Minibinder design against a Patescibacteria transglutaminase domain-containing protein

Target sequence: MKKNIEQLEKNQPKSQTEINQTVLDFLGNLTITIPQDLTVLKDKILNALESRPYNDKTKEHADSIQWKRTASKIIFDGYIYEGKACSDLAIVFLTLCKAAGVDGRLVKLKSIDGKKTHSIAEVNLNSIWYRIDPSARNSVPCEGALTNESIWGKKFKVWKKGRDVWDLNLSNINDEDKIRKHN

Starting binder, 64 residues: VRKKINYFWEMLQLMEIDDDVTPKEVKKVLKEVKKFKKENPGFSEELDKVIKAFEALLKKVEKN

Predicted structure:
């Protein structure tokens, strides 16, 4: 048991959405059967994680961990950095959905002017796709997978969809240039 | 009705992450929500929540 744990620690997880006891404990007895349950889960995540300020004092650490944590690590650490956590929160949200038996994916967006990126979640609940922004307190699940023809398309284009940011070949802050260079 | 309410919530989400949103743009949507509430009194409780959220956004945008 201990030797296997050490081997797992040496071998990085293949996905940020790996389910372990930390994820299961956080989920508890919450079930996801109707779209409103997605809002309940989002609010649980936002209520549980400390939102640390992103400023000159925290920038070095915040940047050093960008896109590096698994969902379970984020839950265990218990914090995210304000304004820099849309992917972290989407990944935690999607991992908890997966633990509840609900399939989902991360949607990475690039603003039309190229200056900003954003991440939201899409969840397939009872064979219907719903989009939701787990970083936004006021987000509700909206029916439909996100496309460039949605109201988002006035400000953002879909860059890529995948399991998590590692699936999109994003692993650290320096990879933001990959999004900006993509046409 | 449900579709339009969801549209307002999604518009709020977009405006909250848009660095370039202006008070005028927020006021325009807020006016639309208030009109929609008047037309749909059966949804007043949720539409009041939408209105409060857009009012909070407006205050934030005007402060910046």

The target was a transglutaminase domain-containing protein from the Patescibacteria group, possibly a single domain of it. The site combined helical residues (Ile151, Trp152, Lys155), strand residues (Lys116, His118, Arg131, Phe156) and loop residues, including Asn138 to Cys142. The binder faced it with its first helix and the following loop. All structures and binding effects here were computed, not measured in a laboratory. Each variant was made from the reference, the best design up to that point.

1. Binder tryptophan 9, in the first helix, was changed to histidine. It had rested on the target's Asn138 and Val140. Compared with the starting design, the variant showed a predicted gain in affinity, and it became the reference. His9 kept the Val140 contact and hydrogen-bonded to the backbone of Asn138. A smaller polar ring probably suited this loop by offering both packing and a well-placed hydrogen bond.

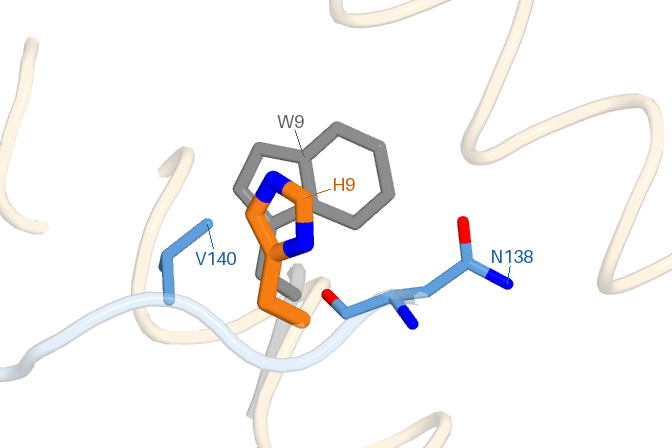
Tryptophan 9 to histidine beside Asn138 and Val140, with the old side chain gray, the new one orange and target residues blue. In every panel, a dashed line is a polar contact in that particular model; a bond that most other predictions lack is treated as absent in the text.

2. Binder leucine 14, in the first helix, was changed to tryptophan. It had packed against the target's Ile151, Trp152 and Phe156. The modelled complex appeared about as stable as the reference, which was retained. The binder shifted, and Trp14 reached the target's Leu109 and Leu146 while leaving Phe156. Binder Tyr7 and Glu10 lost contact with Ile151, so gains and losses may have cancelled.

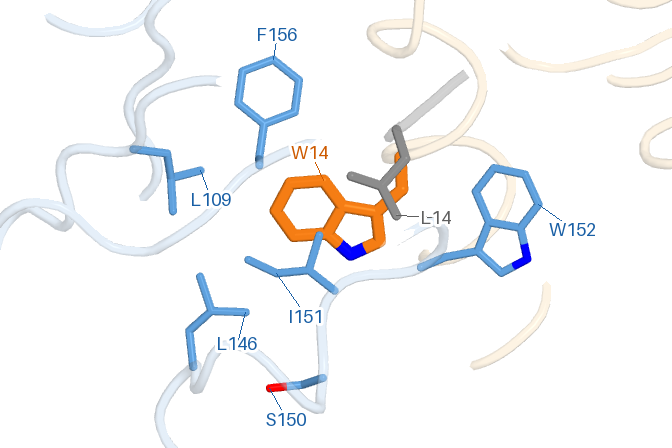
Leucine 14 to tryptophan, with target Leu109, Leu146, Ile151, Trp152 and Phe156.

3. Binder alanine 53, in the third helix, was changed to leucine. It had only grazed the target's Asn138. The change sharply decreased predicted affinity and was dropped. Leu53 packed on Asn138, while binder Asn6 lost contact with target Cys142. The larger side chain may have crowded the polar loop or the binder's own helices.

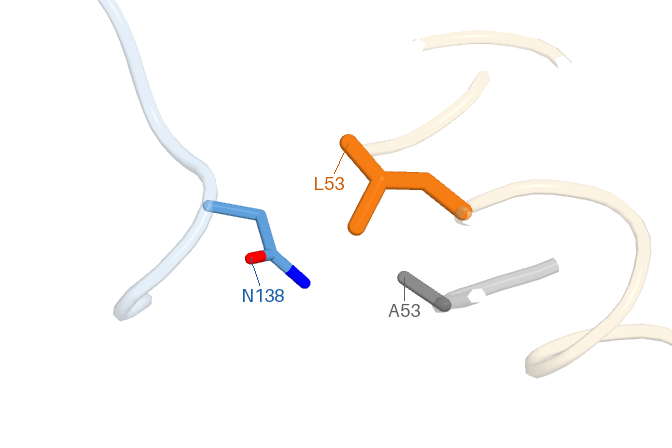
Alanine 53 to leucine, with target Asn138.

4. Binder aspartate 18, in the loop after the first helix, was changed to valine. It had lain against the target's Lys155 in a salt bridge. The prediction was impaired binding, and the reference stood. Val18 touched Lys155 and Phe156, and binder Asp20 took over the salt bridge. A branched nonpolar side chain perhaps fitted poorly in a loop beside a charged group.

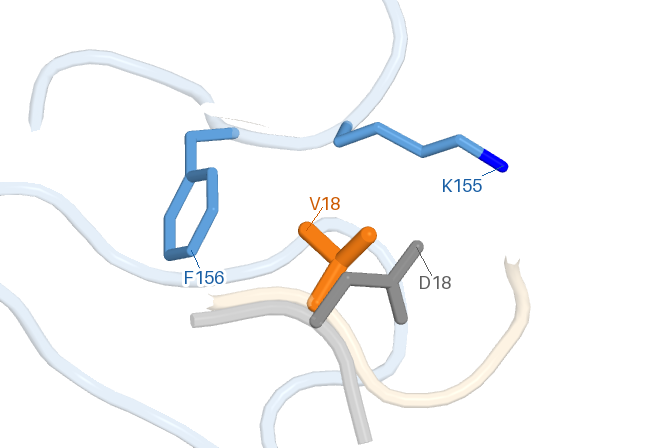
Aspartate 18 to valine, with target Lys155 and Phe156.

5. Binder aspartate 18, the partner of target Lys155, was next changed to asparagine. This variant was expected to bind less tightly than the reference and was set aside. Asn18 only brushed the target's Lys116 and Lys155. Without a charge, this short side chain apparently could not stay against Lys155.

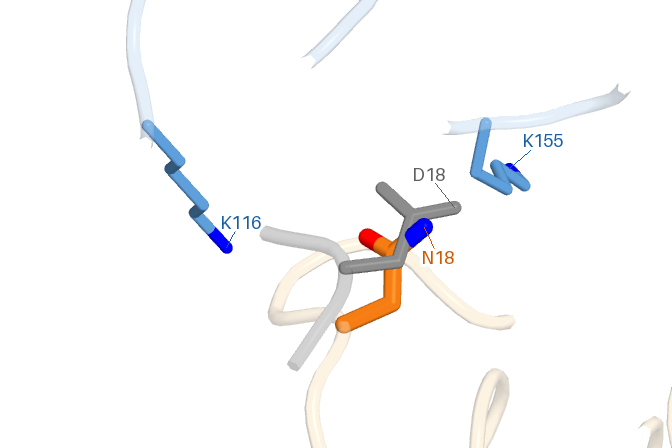
Aspartate 18 to asparagine, with target Lys116 and Lys155.

6. Binder glutamate 46, in the third helix, was changed to lysine. It had made marginal contact with the target's Val140. Relative to the reference, the variant showed a large predicted loss of affinity and was discarded. Lys46 had no lasting target contact. The contacts did not explain the loss, though the reversed charge may have mattered.

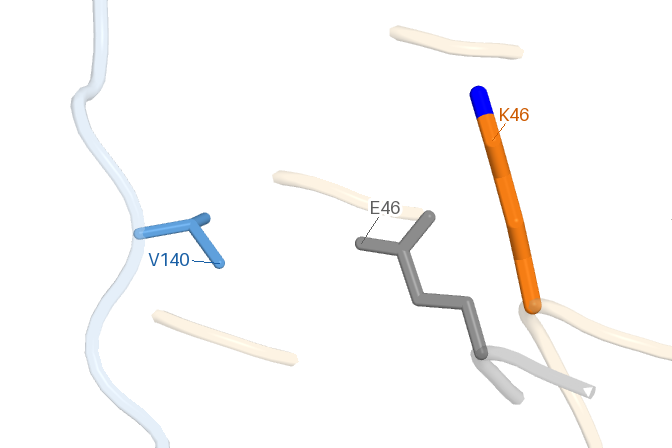
Glutamate 46 to lysine, with target Val140.

7. Binder aspartate 18, still paired with target Lys155, was changed to glutamine. The computed complex looked about as stable as the reference, so Asp18 stayed. Gln18 packed on Lys155 without a salt bridge. The charge therefore seemed dispensable if the side chain was both polar, unlike valine, and long enough to keep the contact, unlike asparagine.

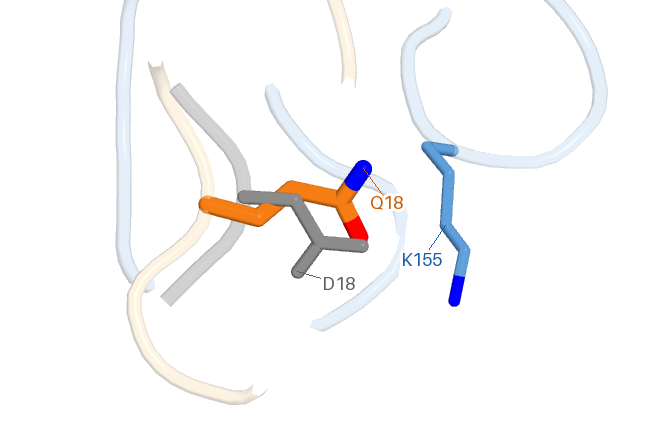
Aspartate 18 to glutamine, with target Lys155.

8. Binder histidine 9 was changed to asparagine. It had packed on the target's Val140 and hydrogen-bonded to the Asn138 backbone. The change greatly lowered predicted affinity, and His9 was kept. Asn9 scarcely reached either residue. Polarity alone seemed insufficient: tryptophan had supplied packing, histidine packing and a hydrogen bond, and asparagine neither.

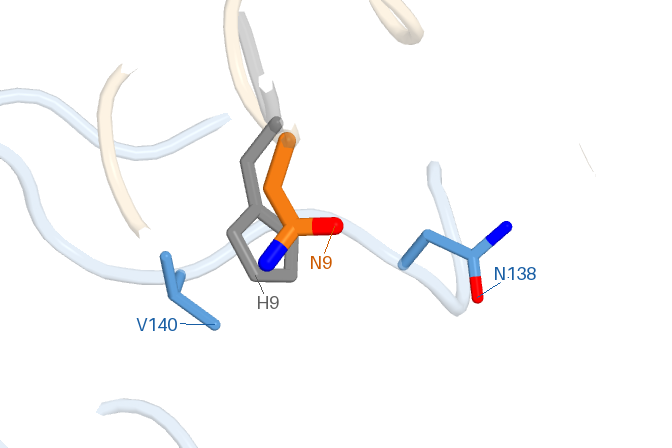
Histidine 9 to asparagine, with target Asn138 and Val140.

9. Binder glutamine 13, in the first helix, was changed to valine. It had lain against the target's Ser139 and Trp152. Modelling indicated much improved binding, and this variant, which also carried His9, became the reference. Val13 kept both contacts and added the target's Asp133 and Ala136, while binder Glu16 hydrogen-bonded to target Asn138. A compact nonpolar side chain probably filled this space more snugly than a long amide.

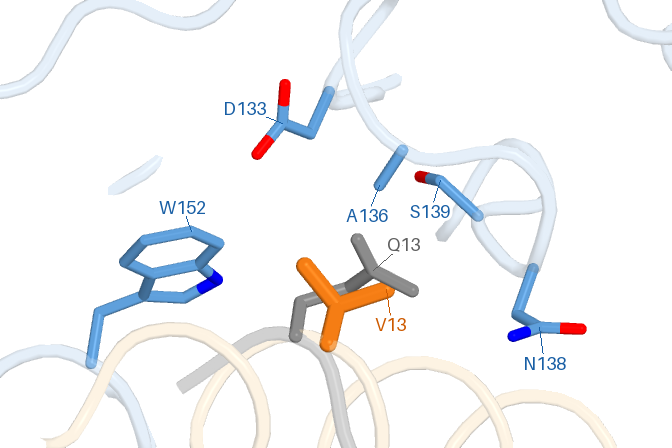
Glutamine 13 to valine, with target Asp133, Ala136, Asn138, Ser139 and Trp152.

10. Binder glutamate 10, in the first helix, was changed to lysine. It had formed a salt bridge with the target's Arg131, hydrogen-bonded to Trp152 and packed on Cys142 and Ile151. The variant was expected to bind far less tightly than the reference and was dropped. No reliable bound arrangement emerged. Losing the carboxylate's interactions was the likely cause, perhaps compounded by a positive charge near Arg131.

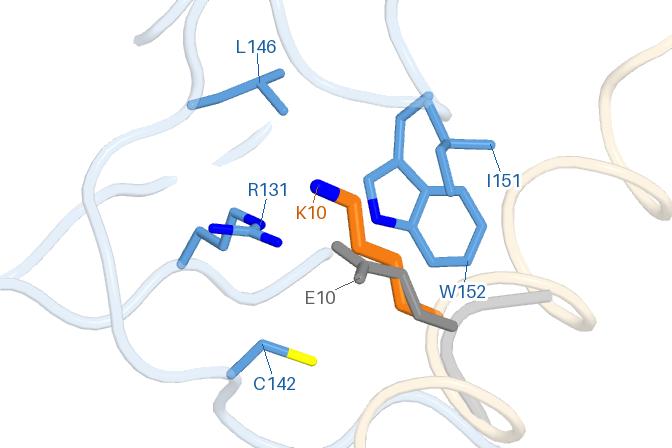
Glutamate 10 to lysine, with target Arg131, Cys142, Ile151 and Trp152.

11. Binder valine 50, in the third helix, was changed to leucine. It had made no persistent contact with the target. The variant showed essentially no change in predicted affinity, and the reference was retained. Leu50 also stayed clear of the target, which probably explained the tolerance.

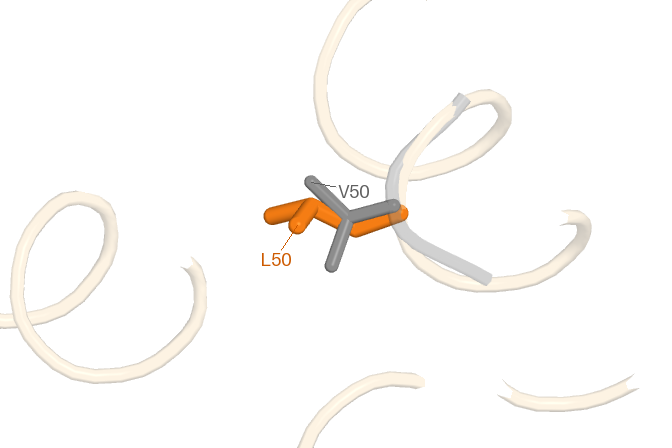
Valine 50 to leucine, with no target residue near enough to draw.

12. Binder leucine 14, seated on the target's Ile151, Trp152 and Phe156, was changed to isoleucine. The modelled complex appeared roughly as stable as the reference, so Leu14 remained. Ile14 traded Phe156 for Lys155. Binder Glu25 gained a salt bridge to Lys155, while binder Glu16 lost its hydrogen bond to Asn138. Together with the tryptophan variant, this suggested that the patch accepted hydrophobic side chains of varied shape.

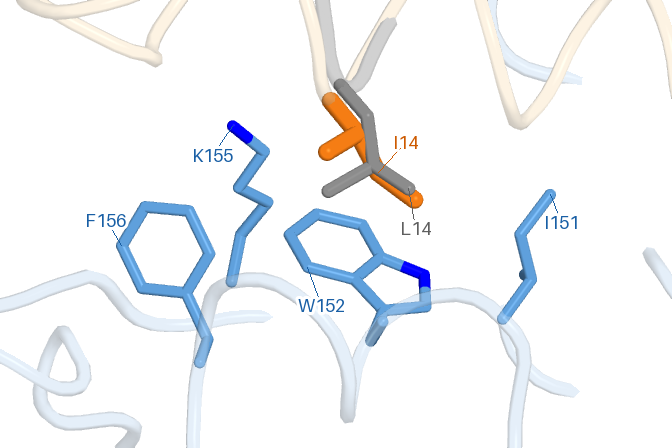
Leucine 14 to isoleucine, with target Ile151, Trp152, Lys155 and Phe156.

13. Binder glutamate 10, bonded to the target's Arg131 and Trp152, was changed to isoleucine. The change steeply reduced predicted affinity and was discarded. Again the binder could not be placed with confidence. Since a neutral replacement also fared badly, the missing carboxylate explained both results better than repulsion alone.

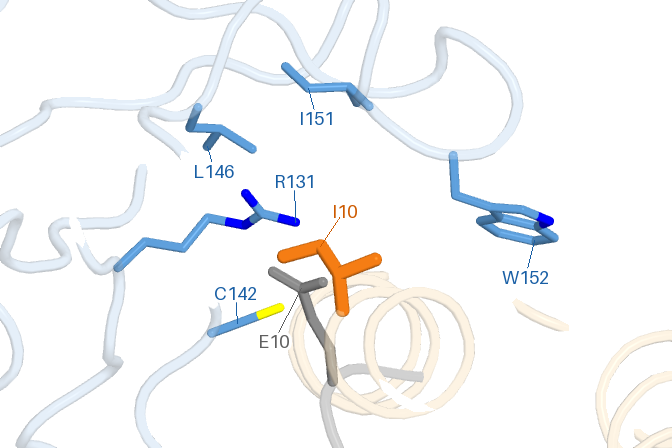
Glutamate 10 to isoleucine, with target Arg131, Cys142, Ile151 and Trp152.

14. Binder isoleucine 17, at the end of the first helix, was changed to threonine. It had packed on the target's His118, Trp152 and Phe156, with a backbone hydrogen bond to Lys116. Computed binding was essentially unaltered, and Ile17 stayed. Thr17 preserved all these interactions, probably because its similarly branched shape covered much of the same surface.

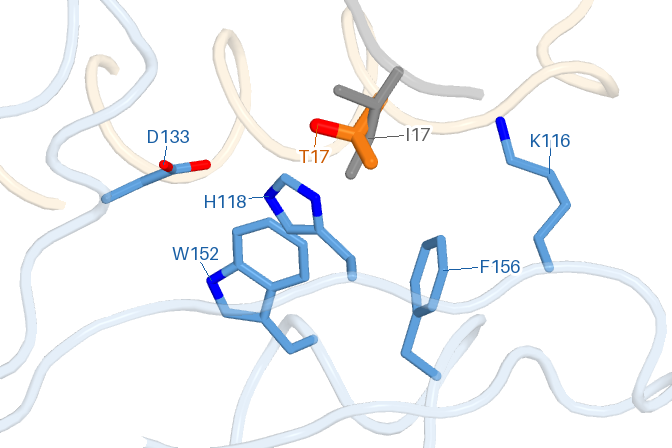
Isoleucine 17 to threonine, with target Lys116, His118, Trp152 and Phe156.

15. Binder aspartate 19, in the loop, was changed to glutamine. It had formed a salt bridge with the target's Lys116. The variant was expected to bind about as well as the reference and was not carried forward. Gln19 only skimmed Lys116, suggesting that the salt bridge had contributed little.

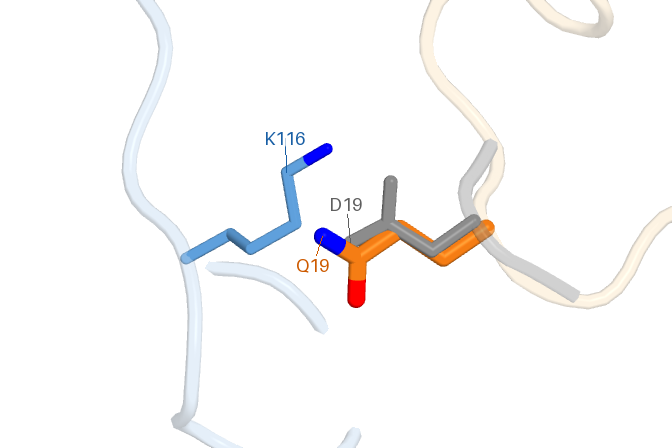
Aspartate 19 to glutamine, with target Lys116.

The best design was variant 9, combining tryptophan 9 to histidine with glutamine 13 to valine. It was predicted to bind far better than the starting design, with a confidently modelled interface.

Final sequence: VRKKINYFHEMLVLMEIDDDVTPKEVKKVLKEVKKFKKENPGFSEELDKVIKAFEALLKKVEKN

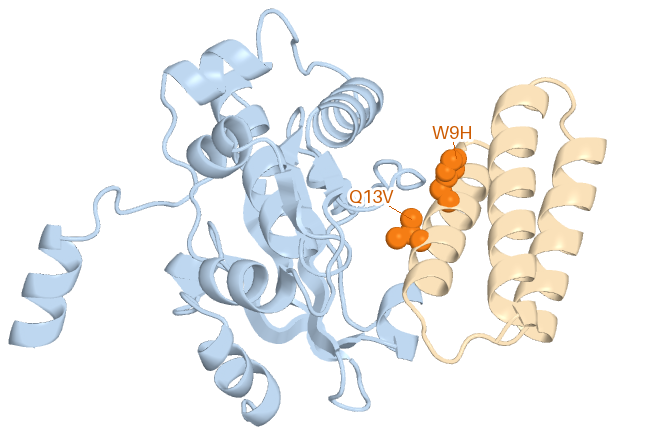
The final complex, with the target pale blue, the binder pale orange and the side chains that differ from the start as orange spheres.

For this target, the predictions favored an interface carried by the binder's first helix. They called for glutamate at position 10 to engage target Arg131 and Trp152, histidine at 9 to meet Val140 and the Asn138 backbone, and a compact nonpolar residue, valine, at 13 between Ala136 and Trp152. Around the target's Trp152 and Phe156 there was more freedom: binder position 14 accepted leucine, isoleucine or tryptophan, and 17 accepted isoleucine or threonine. In the binder's loop, aspartate or glutamine served at both 18 and 19. The predictions disfavored lysine or isoleucine at 10, asparagine at 9, and valine or asparagine at 18. They also weighed heavily against leucine at 53 and lysine at 46, although the original residues there had hardly reached the target.